# Antibody Fv designs against the copper chaperone CopZ

Target, bacterial copper chaperone CopZ: MESVSINVQGMSCGHCVSAVEGSVSKLSGVSSVKVDLGANLVEVTFDKEAVSLEKIKAEIEEQGYDVVA

Starting Fv, with VH and VL each numbered sequentially: VH: QVQLVQSGAEVKKPGASVKVSCKASGYDFTKSNIHWVRQAPGQGLEWMGRIFPGDGRTKYAPRLQDRVTMTRDTSTSTVYMELSSLRSEDTAVYYCARLRQYRPSYWGQGTTVTVSS VL: DVVMTQSPLSLPVTLGQPASISCKSSQSVEDKYGDISLNWFQQRPGQSPRRLIYWASRRDSGVPDRFSGSGSGTDFTLKISRVEAEDVGVYYCMQRLQTPYTFGQGTRLEIK

Folding the sequences together gives this model.
Amino acid sequence: MESVSINVQGMSCGHCVSAVEGSVSKLSGVSSVKVDLGANLVEVTFDKEAVSLEKIKAEIEEQGYDVVA
Amino acid sequence: QVQLVQSGAEVKKPGASVKVSCKASGYDFTKSNIHWVRQAPGQGLEWMGRIFPGDGRTKYAPRLQDRVTMTRDTSTSTVYMELSSLRSEDTAVYYCARLRQYRPSYWGQGTTVTVSS
Amino acid sequence: DVVMTQSPLSLPVTLGQPASISCKSSQSVEDKYGDISLNWFQQRPGQSPRRLIYWASRRDSGVPDRFSGSGSGTDFTLKISRVEAEDVGVYYCMQRLQTPYTFGQGTRLEIK
Repeated sequence: MESVSINVQGMSCGHCVSAVEGSVSKLSGVSSVKVDLGANLVEVTFDKEAVSLEKIKAEIEEQGYDVVA
Repeated sequence: QVQLVQSGAEVKKPGASVKVSCKASGYDFTKSNIHWVRQAPGQGLEWMGRIFPGDGRTKYAPRLQDRVTMTRDTSTSTVYMELSSLRSEDTAVYYCARLRQYRPSYWGQGTTVTVSS
Repeated sequence: DVVMTQSPLSLPVTLGQPASISCKSSQSVEDKYGDISLNWFQQRPGQSPRRLIYWASRRDSGVPDRFSGSGSGTDFTLKISRVEAEDVGVYYCMQRLQTPYTFGQGTRLEIK
């Protein structure tokens, strides 16, 4: 299991939390996801043998948010 | 099957506005960004912006920010791109696209907009 | 804005031979996690563009394995191992690291 904090812009409210946590948690290999709105972070714990960080970032971007470069 | 079907060709005068539609089908319209990309005759591709149809959030290319508006109608699964204060250099084919990574990508058929005086 | 520069702009190739297209970015398109946000598109004559490659090296669904992408930092390459008649068209790289997303000027591939 690996843990990563992903910087994400554009998350402004609780709806964002539900959208991001809901979509990322459905990815096979993700064990937990937690949005910290105050820090602009999405904290993810995942099995890197089952899912890539690229795929997790892509899922966040697909919700209309920007993963900070 | 995923499809993006765009509205028909437009001919406009300088200073006018154009609104191009893109109707989506075959997937959950509210869960994926739609991008707009244009191509002037004989030229390359230019990204104009994107909209997230679930809540209508947009991101626009700064060059076009003052003139472009993207909206959506979830009841018809349709996004719209409106470009105002048209100039001859806005003559282009305008594409909508779903460019989801790890999923197949889809493009609309393109909409030709001609701006001529 | 990140400027994407392709070479060559015109690429005549004999059927069955390899082709290679270069794309250079004005700054790194690698994010802080080490992932490369670089796409390749194909536009056949008279058609909408089609994505071939994302994340610099991953083929999109339905793209033949004769297409491959590679590169790092600011230098990227699209290769076609054996050019077929259906490969005629214009090829674009695009960075997707930061908005506005920007395309290279295009490489026209033709059969000679």

All structures and binding outcomes here come from computational prediction, and none has been measured.

## Design 1: VH F52H + D55N

In CDR-H2 of the starting design, VH Phe52 rests against target Glu62, Gln63 and Gly64, while VH Asp55 has no stable contact. With both swaps, the modelled interface improves, and this design becomes the current lead.

His52 still lies against Gln63 and Gly64 and adds a hydrogen bond to the Glu62 backbone. Asn55 bonds to the Gln63 backbone, and VH Arg57 trades its bond there for one to target Gly10. This helix end probably offers free carbonyls that suit hydrogen-bond donors, though neither swap can be credited alone.

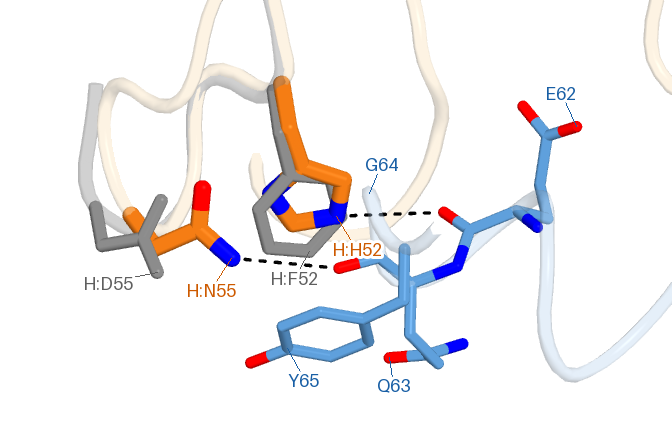
VH F52H + D55N, with old side chains in gray, new ones in orange and target Glu62, Gln63, Gly64 and Tyr65 in blue. Throughout, dashed lines are the polar contacts of just the one model drawn; the text follows the consensus of the predictions, so the two can differ.

## Design 2: VH N55I + R57Q

VH Asn55 bonds to the backbone of target Gln63, and VH Arg57 bonds to those of Gly10 and Gly64 while touching Tyr65. The pair is predicted to be strongly deleterious.

No reliable pose emerges, so the new contacts are unknown. Isoleucine has no side-chain donor and glutamine is shorter than arginine, which may undo the backbone bonds.

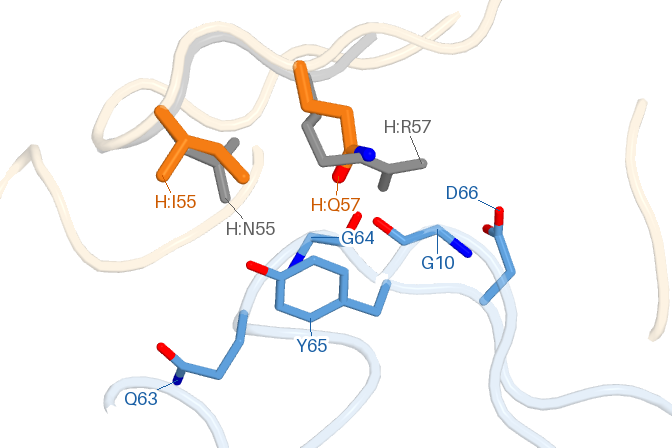
VH N55I + R57Q, overlaid on the earlier pose beside target Gly10, Gln63, Gly64 and Tyr65.

## Design 3: VH H52F + Q101E

VH His52 bonds to the backbone of target Glu62, and VH Gln101 touches Ala58. These swaps are predicted to weaken binding.

Phe52 keeps the packing but cannot make the bond, and VH Asn55 loses its bond too. Glu101 sits near target Glu61, so charge repulsion may add to the cost.

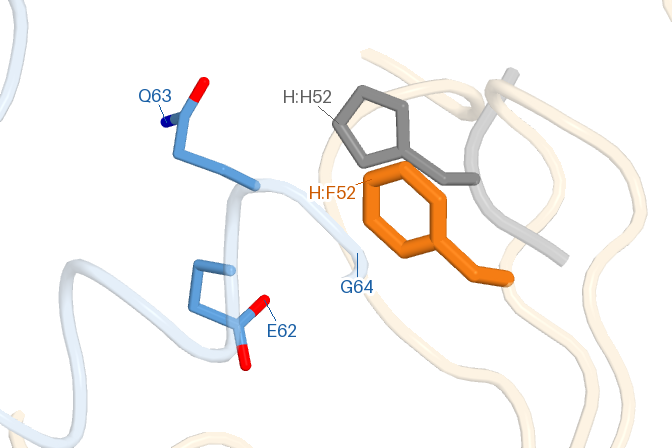
VH H52F beside target Glu62, Gln63 and Gly64.

## Design 4: VH R57Y

VH Arg57 links the backbones of target Gly10 and Gly64. The tyrosine variant is inferior by the score.

Tyr57 lies against target Cys16 and Tyr65 but makes neither bond. Because this swap stands alone, it suggests that ring packing cannot replace the reach and multiple donors of arginine here.

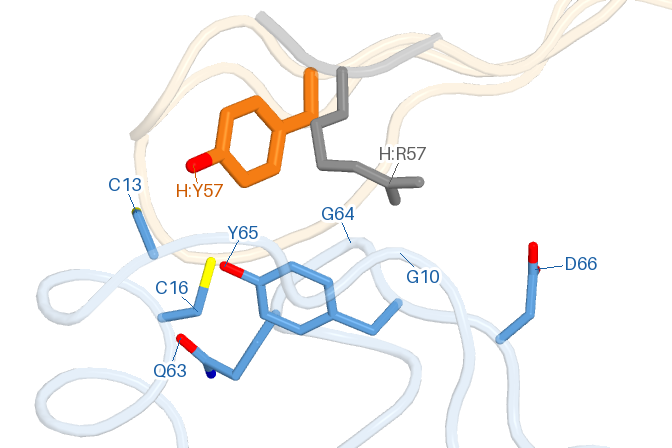
VH R57Y among target Gly10, Cys16, Gly64 and Tyr65.

## Design 5: VH S32T + R100T

VH Ser32 and Arg100 both touch target Glu62, and Arg100 forms a salt bridge with Glu59. The modelled interface deteriorates with the two threonines.

Thr100 still meets Glu62 but loses the bridge, Thr32 only grazes Glu62, and VH Tyr102 stops packing against target Glu54 and Lys55. Losing a positive charge beside an acidic helix is a plausible cause.

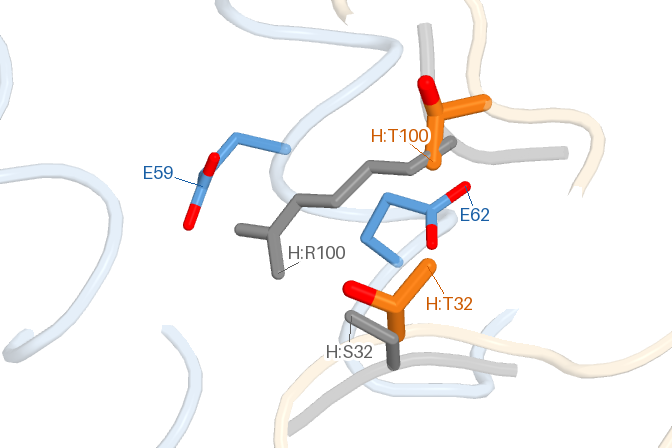
VH S32T + R100T near target Glu59 and Glu62.

## Design 6: VL R58H

VL Arg58, in CDR-L2, forms a salt bridge with target Glu54. The swap is predicted to be beneficial and joins the current lead.

His58 hardly reaches Glu54, but contacts appear elsewhere. Target Glu59 gains a hydrogen bond from VH Tyr102 and a salt bridge from VH Arg103, and VL Trp55 now meets target Lys55. The shorter side chain may let CDR-H3 settle against the helix, repaying the lost bridge.

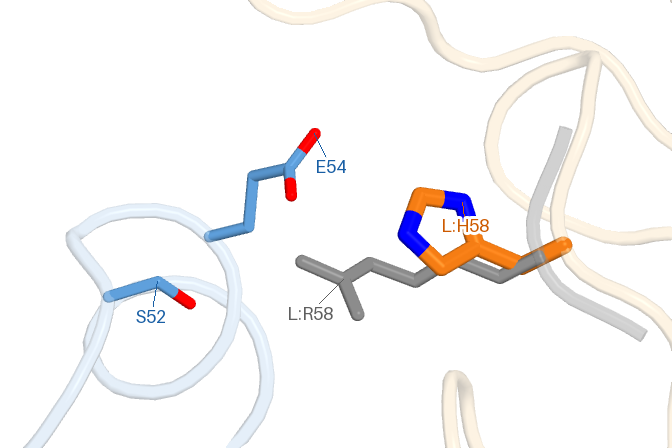
VL R58H next to target Ser52 and Glu54.

## Design 7: VL D35T + T99S

VL Asp35, in CDR-L1, pairs with target Lys57 but also lies against the like-charged Glu54. VL Thr99 has no stable contact. The design is superior by the score, and both swaps are carried forward.

Thr35 touches both target residues and hydrogen-bonds to Lys57, while Ser99 stays out of contact. VL Tyr33 gains packing with target Val67, although VL Arg96 and Tyr101 lose their bonds to Glu61. Relief of repulsion is the likeliest reason, but D35T is not tested alone.

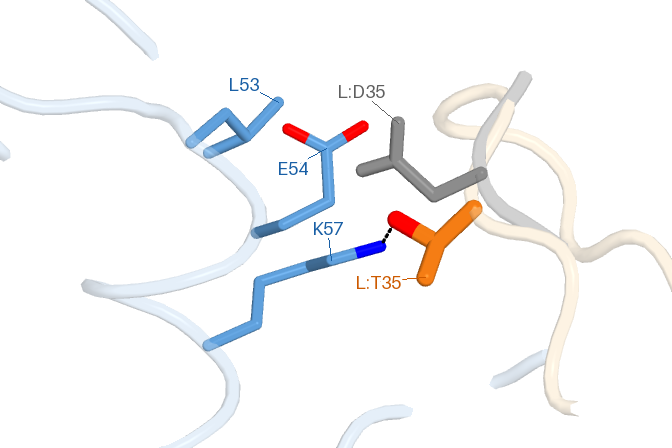
VL D35T beside target Leu53, Glu54 and Lys57.

## Design 8: VL T35H + W55H

VL Thr35 bonds to target Lys57, and VL Trp55 covers Glu54 and Lys55. Placing histidine at both sites is predicted to weaken binding.

His35 keeps the bond, but His55 no longer reaches Lys55, and VH Tyr102 and Arg103 release target Glu59. The broad tryptophan ring may help hold that arrangement together.

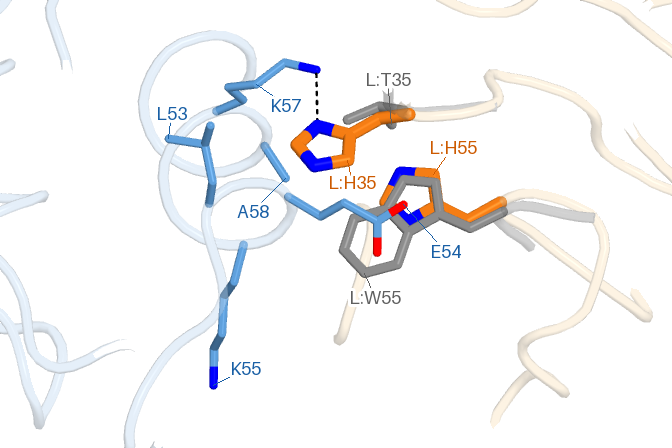
VL T35H + W55H with target Leu53, Glu54, Lys55 and Lys57.

## Design 9: VH T30L

VH Thr30, in CDR-H1, makes no lasting contact with the target. The swap is predicted to be neutral and is not kept.

Leu30 finds no partner either, which probably explains the indifference.

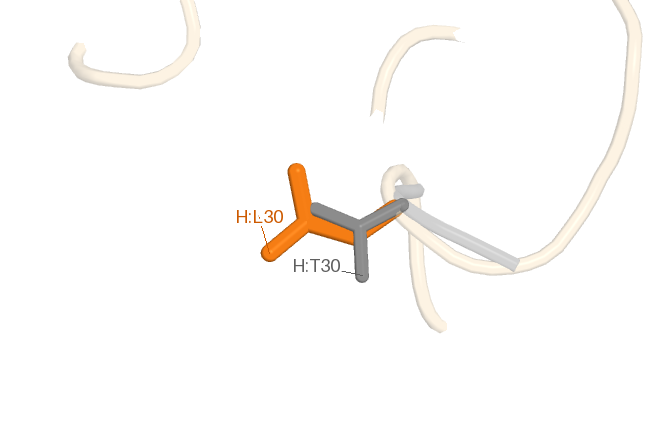
VH T30L, with no target residue near enough to draw.

## Design 10: VH N33S + N55D

VH Asn33 bonds to the backbone of target Glu61 and, through its own backbone, to Glu62. VH Asn55 bonds to the Gln63 backbone. Here the modelled interface deteriorates.

Ser33 merely brushes Glu62, Asp55 brushes Tyr65, and VH Arg100 loses its bridge to Glu59. Serine is probably too short, and charged aspartate cannot donate to a carbonyl.

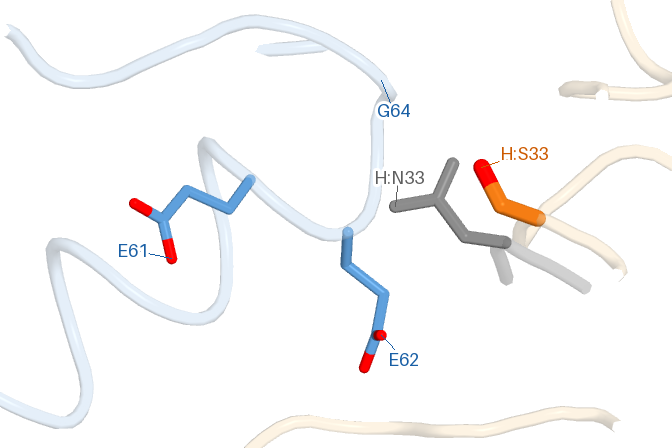
VH N33S near target Glu61, Glu62 and Gly64.

## Design 11: VH Q101M + VL L97V

VH Gln101 grazes target Ala58, and VL Leu97 rests on Ala69. The result is about level by the score, so the current lead stands.

Met101 sits more firmly on Ala58 while Val97 draws back from Ala69. The changes may cancel, or both may matter little.

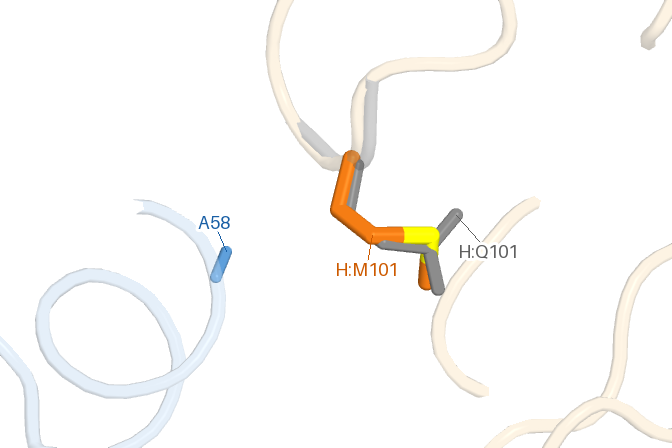
VH Q101M beside target Ala58.

## Design 12: VH R57Y + VL D31S

VH Arg57 bonds to the backbones of target Gly10 and Gly64. VL Asp31 forms a salt bridge with Lys57 and touches Ala69. Together the swaps are predicted to weaken binding greatly.

Tyr57 retains only packing with Tyr65, and Ser31 scarcely reaches Lys57. The drop exceeds that of R57Y alone, suggesting that the Asp31 bridge matters, although the current lead has changed since design 4.

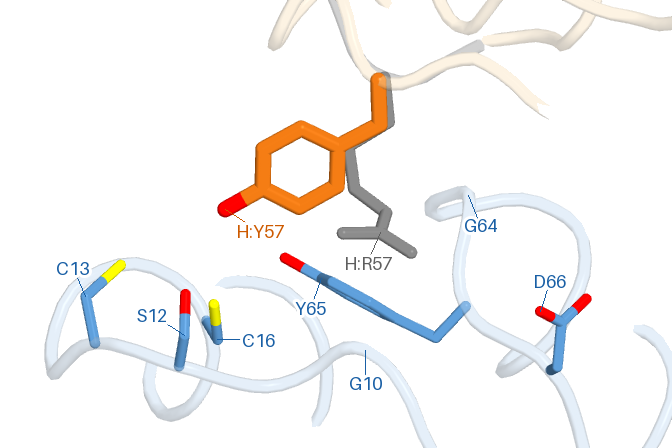
VH R57Y with target Gly10, Gly64, Tyr65 and Asp66.

## Design 13: VH H52F + VL Y33D

VH His52 bonds to the backbone of target Glu62. VL Tyr33 nestles among target Ile6, Leu53, Lys57 and Val67 and bonds to the Asn7 backbone. The modelled interface deteriorates sharply.

Asp33 gains a salt bridge with Lys57 and still touches Leu53, but gives up the rest. Phe52 again lacks the backbone bond, and VH Asn55 loses its own. A small charged group probably suits this largely hydrophobic patch poorly.

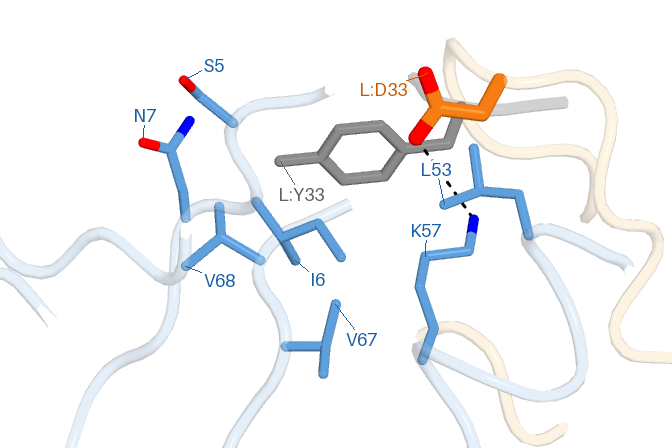
VL Y33D among target Ile6, Asn7, Leu53, Lys57 and Val67.

## Design 14: VL D31R + W55Y

VL Asp31 pairs with target Lys57, and VL Trp55 lies over Glu54 and Lys55. By the score, this design is far inferior.

Arg31 finds target Glu61 and the Val67 backbone instead of Lys57. Tyr55 only skims Glu54 and Ala58, and VH Tyr102 and Arg103 lose Glu59, as in design 8. The new bonds apparently fail to offset these losses.

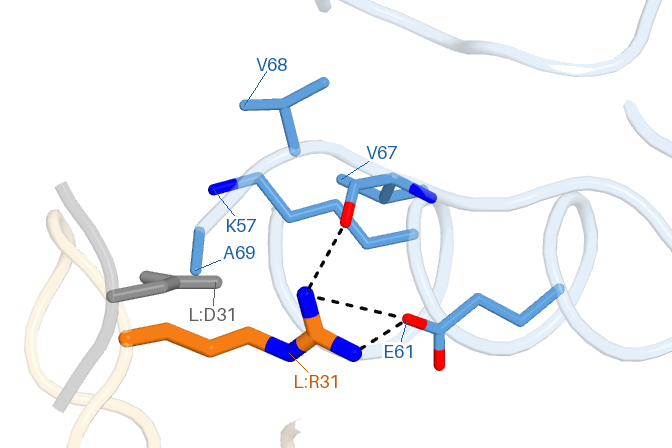
VL D31R near target Lys57, Glu61, Val67 and Ala69.

## Design 15: VH H52I + VL Y33D

VH His52 holds the backbone of target Glu62, while VL Tyr33 covers the patch around Ile6 and Leu53. The combination is predicted to be highly deleterious.

The Fv cannot be placed with confidence, so contacts offer no explanation. Losing a donor and an aromatic anchor at once may be responsible.

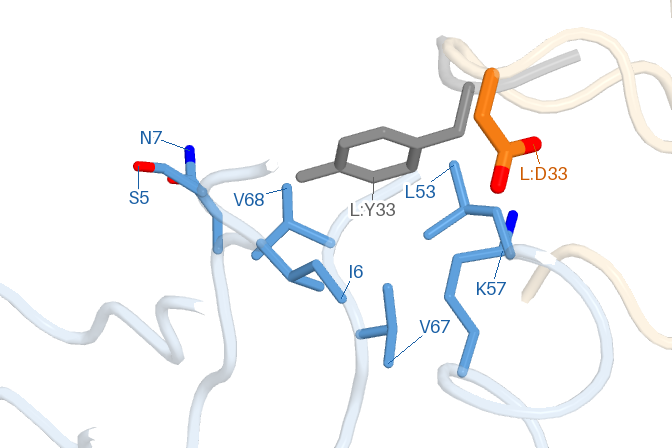
VL Y33D, overlaid on the earlier pose beside target Ile6, Leu53, Lys57 and Val67.

## Design 16: VH R57S + R100L

VH Arg57 bonds to target Gly10 and Gly64, and VH Arg100 pairs with Glu59. Replacing both is predicted to weaken binding severely.

Ser57 makes only glancing contact with Gly64, and Leu100 touches Glu62 without the bridge. The losses seen in designs 4 and 5 probably compound here.

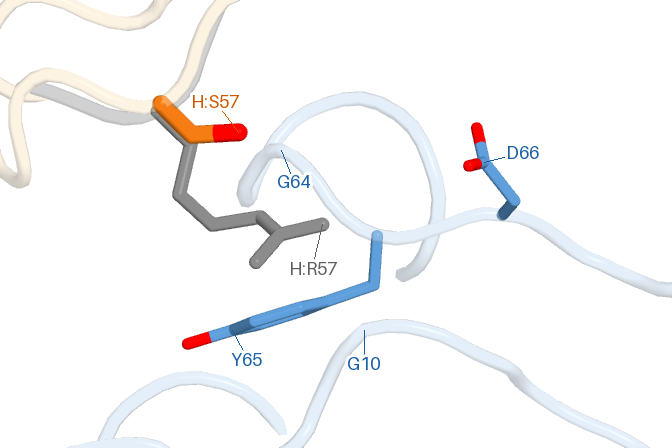
VH R57S near target Gly10, Gly64, Tyr65 and Asp66.

## Design 17: VH K31T + R50L

VH Lys31 lightly touches target Glu62 and Gln63, and VH Arg50 forms a salt bridge with Asp66. The modelled interface deteriorates by a wide margin.

Thr31 keeps the same faint contacts, whereas Leu50 has no stable partner. The lost bridge is the more likely cause, though the swaps are not separated.

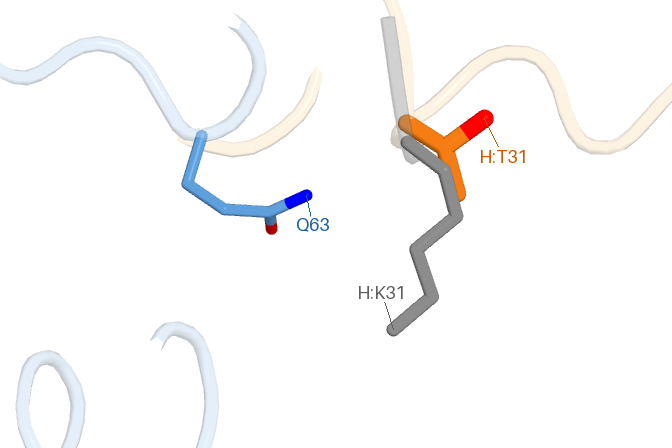
VH K31T beside target Gln63.

## Design 18: VH N33I + VL R96S

VH Asn33 hydrogen-bonds to target Glu61 and Glu62, while VL Arg96 just reaches Glu62. This pair proves much inferior by the score.

Neither new residue holds a contact, and VH Asn55 and Arg57 lose their bonds to target Gln63 and Gly10, respectively. Taken with design 10, this suggests that Asn33 helps position the neighboring CDR-H2 network.

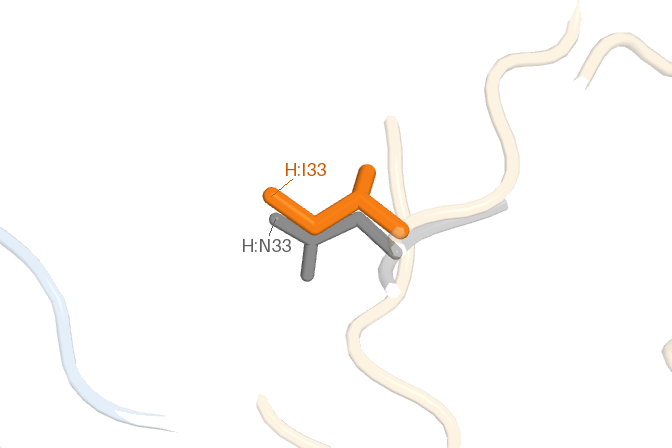
VH N33I, with the old binder overlaid on the new pose and no target residue near enough to draw.

## Final design: VH F52H + D55N + VL D35T + R58H + T99S

Design 7 is the best overall, combining the swaps of designs 1, 6 and 7. It is far superior to the start by the score, and its interface is predicted with confidence.

Final sequence: VH: QVQLVQSGAEVKKPGASVKVSCKASGYDFTKSNIHWVRQAPGQGLEWMGRIHPGNGRTKYAPRLQDRVTMTRDTSTSTVYMELSSLRSEDTAVYYCARLRQYRPSYWGQGTTVTVSS VL: DVVMTQSPLSLPVTLGQPASISCKSSQSVEDKYGTISLNWFQQRPGQSPRRLIYWASHRDSGVPDRFSGSGSGTDFTLKISRVEAEDVGVYYCMQRLQSPYTFGQGTRLEIK

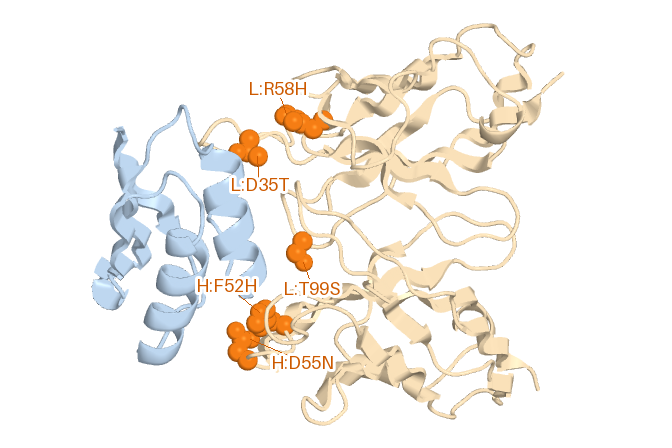
The whole final complex, with CopZ in pale blue, the Fv in pale orange and side chains that differ from the start as orange spheres.

## What CopZ wants from a binder

The predictions favor hydrogen-bond donors facing the target backbone from Glu61 to Gly64 and at Gly10, supplied by VH Asn33, His52, Asn55 and Arg57. They also favor matched charges: VH Arg50 and Lys59 at target Asp66, VH Arg100 and Arg103 at target Glu59, and VL Asp31 at target Lys57. Large aromatics complete the interface, with VL Tyr33 on the target's Ile6, Leu53 and Val67 patch and VL Trp55 across target Glu54 and Lys55.

Not every salt bridge earns its place. Near target Glu54, the models prefer histidine to arginine at VL 58 and appear to prefer neutral threonine to aspartate at VL 35.

The predictions disfavor removing the backbone-facing donors, shrinking the VL aromatics, stripping arginine from VH 50, 57 or 100, and placing acids beside target glutamates. Most of this evidence comes from paired swaps, so the preferences for VH Arg57 and VL His58 are the most directly supported.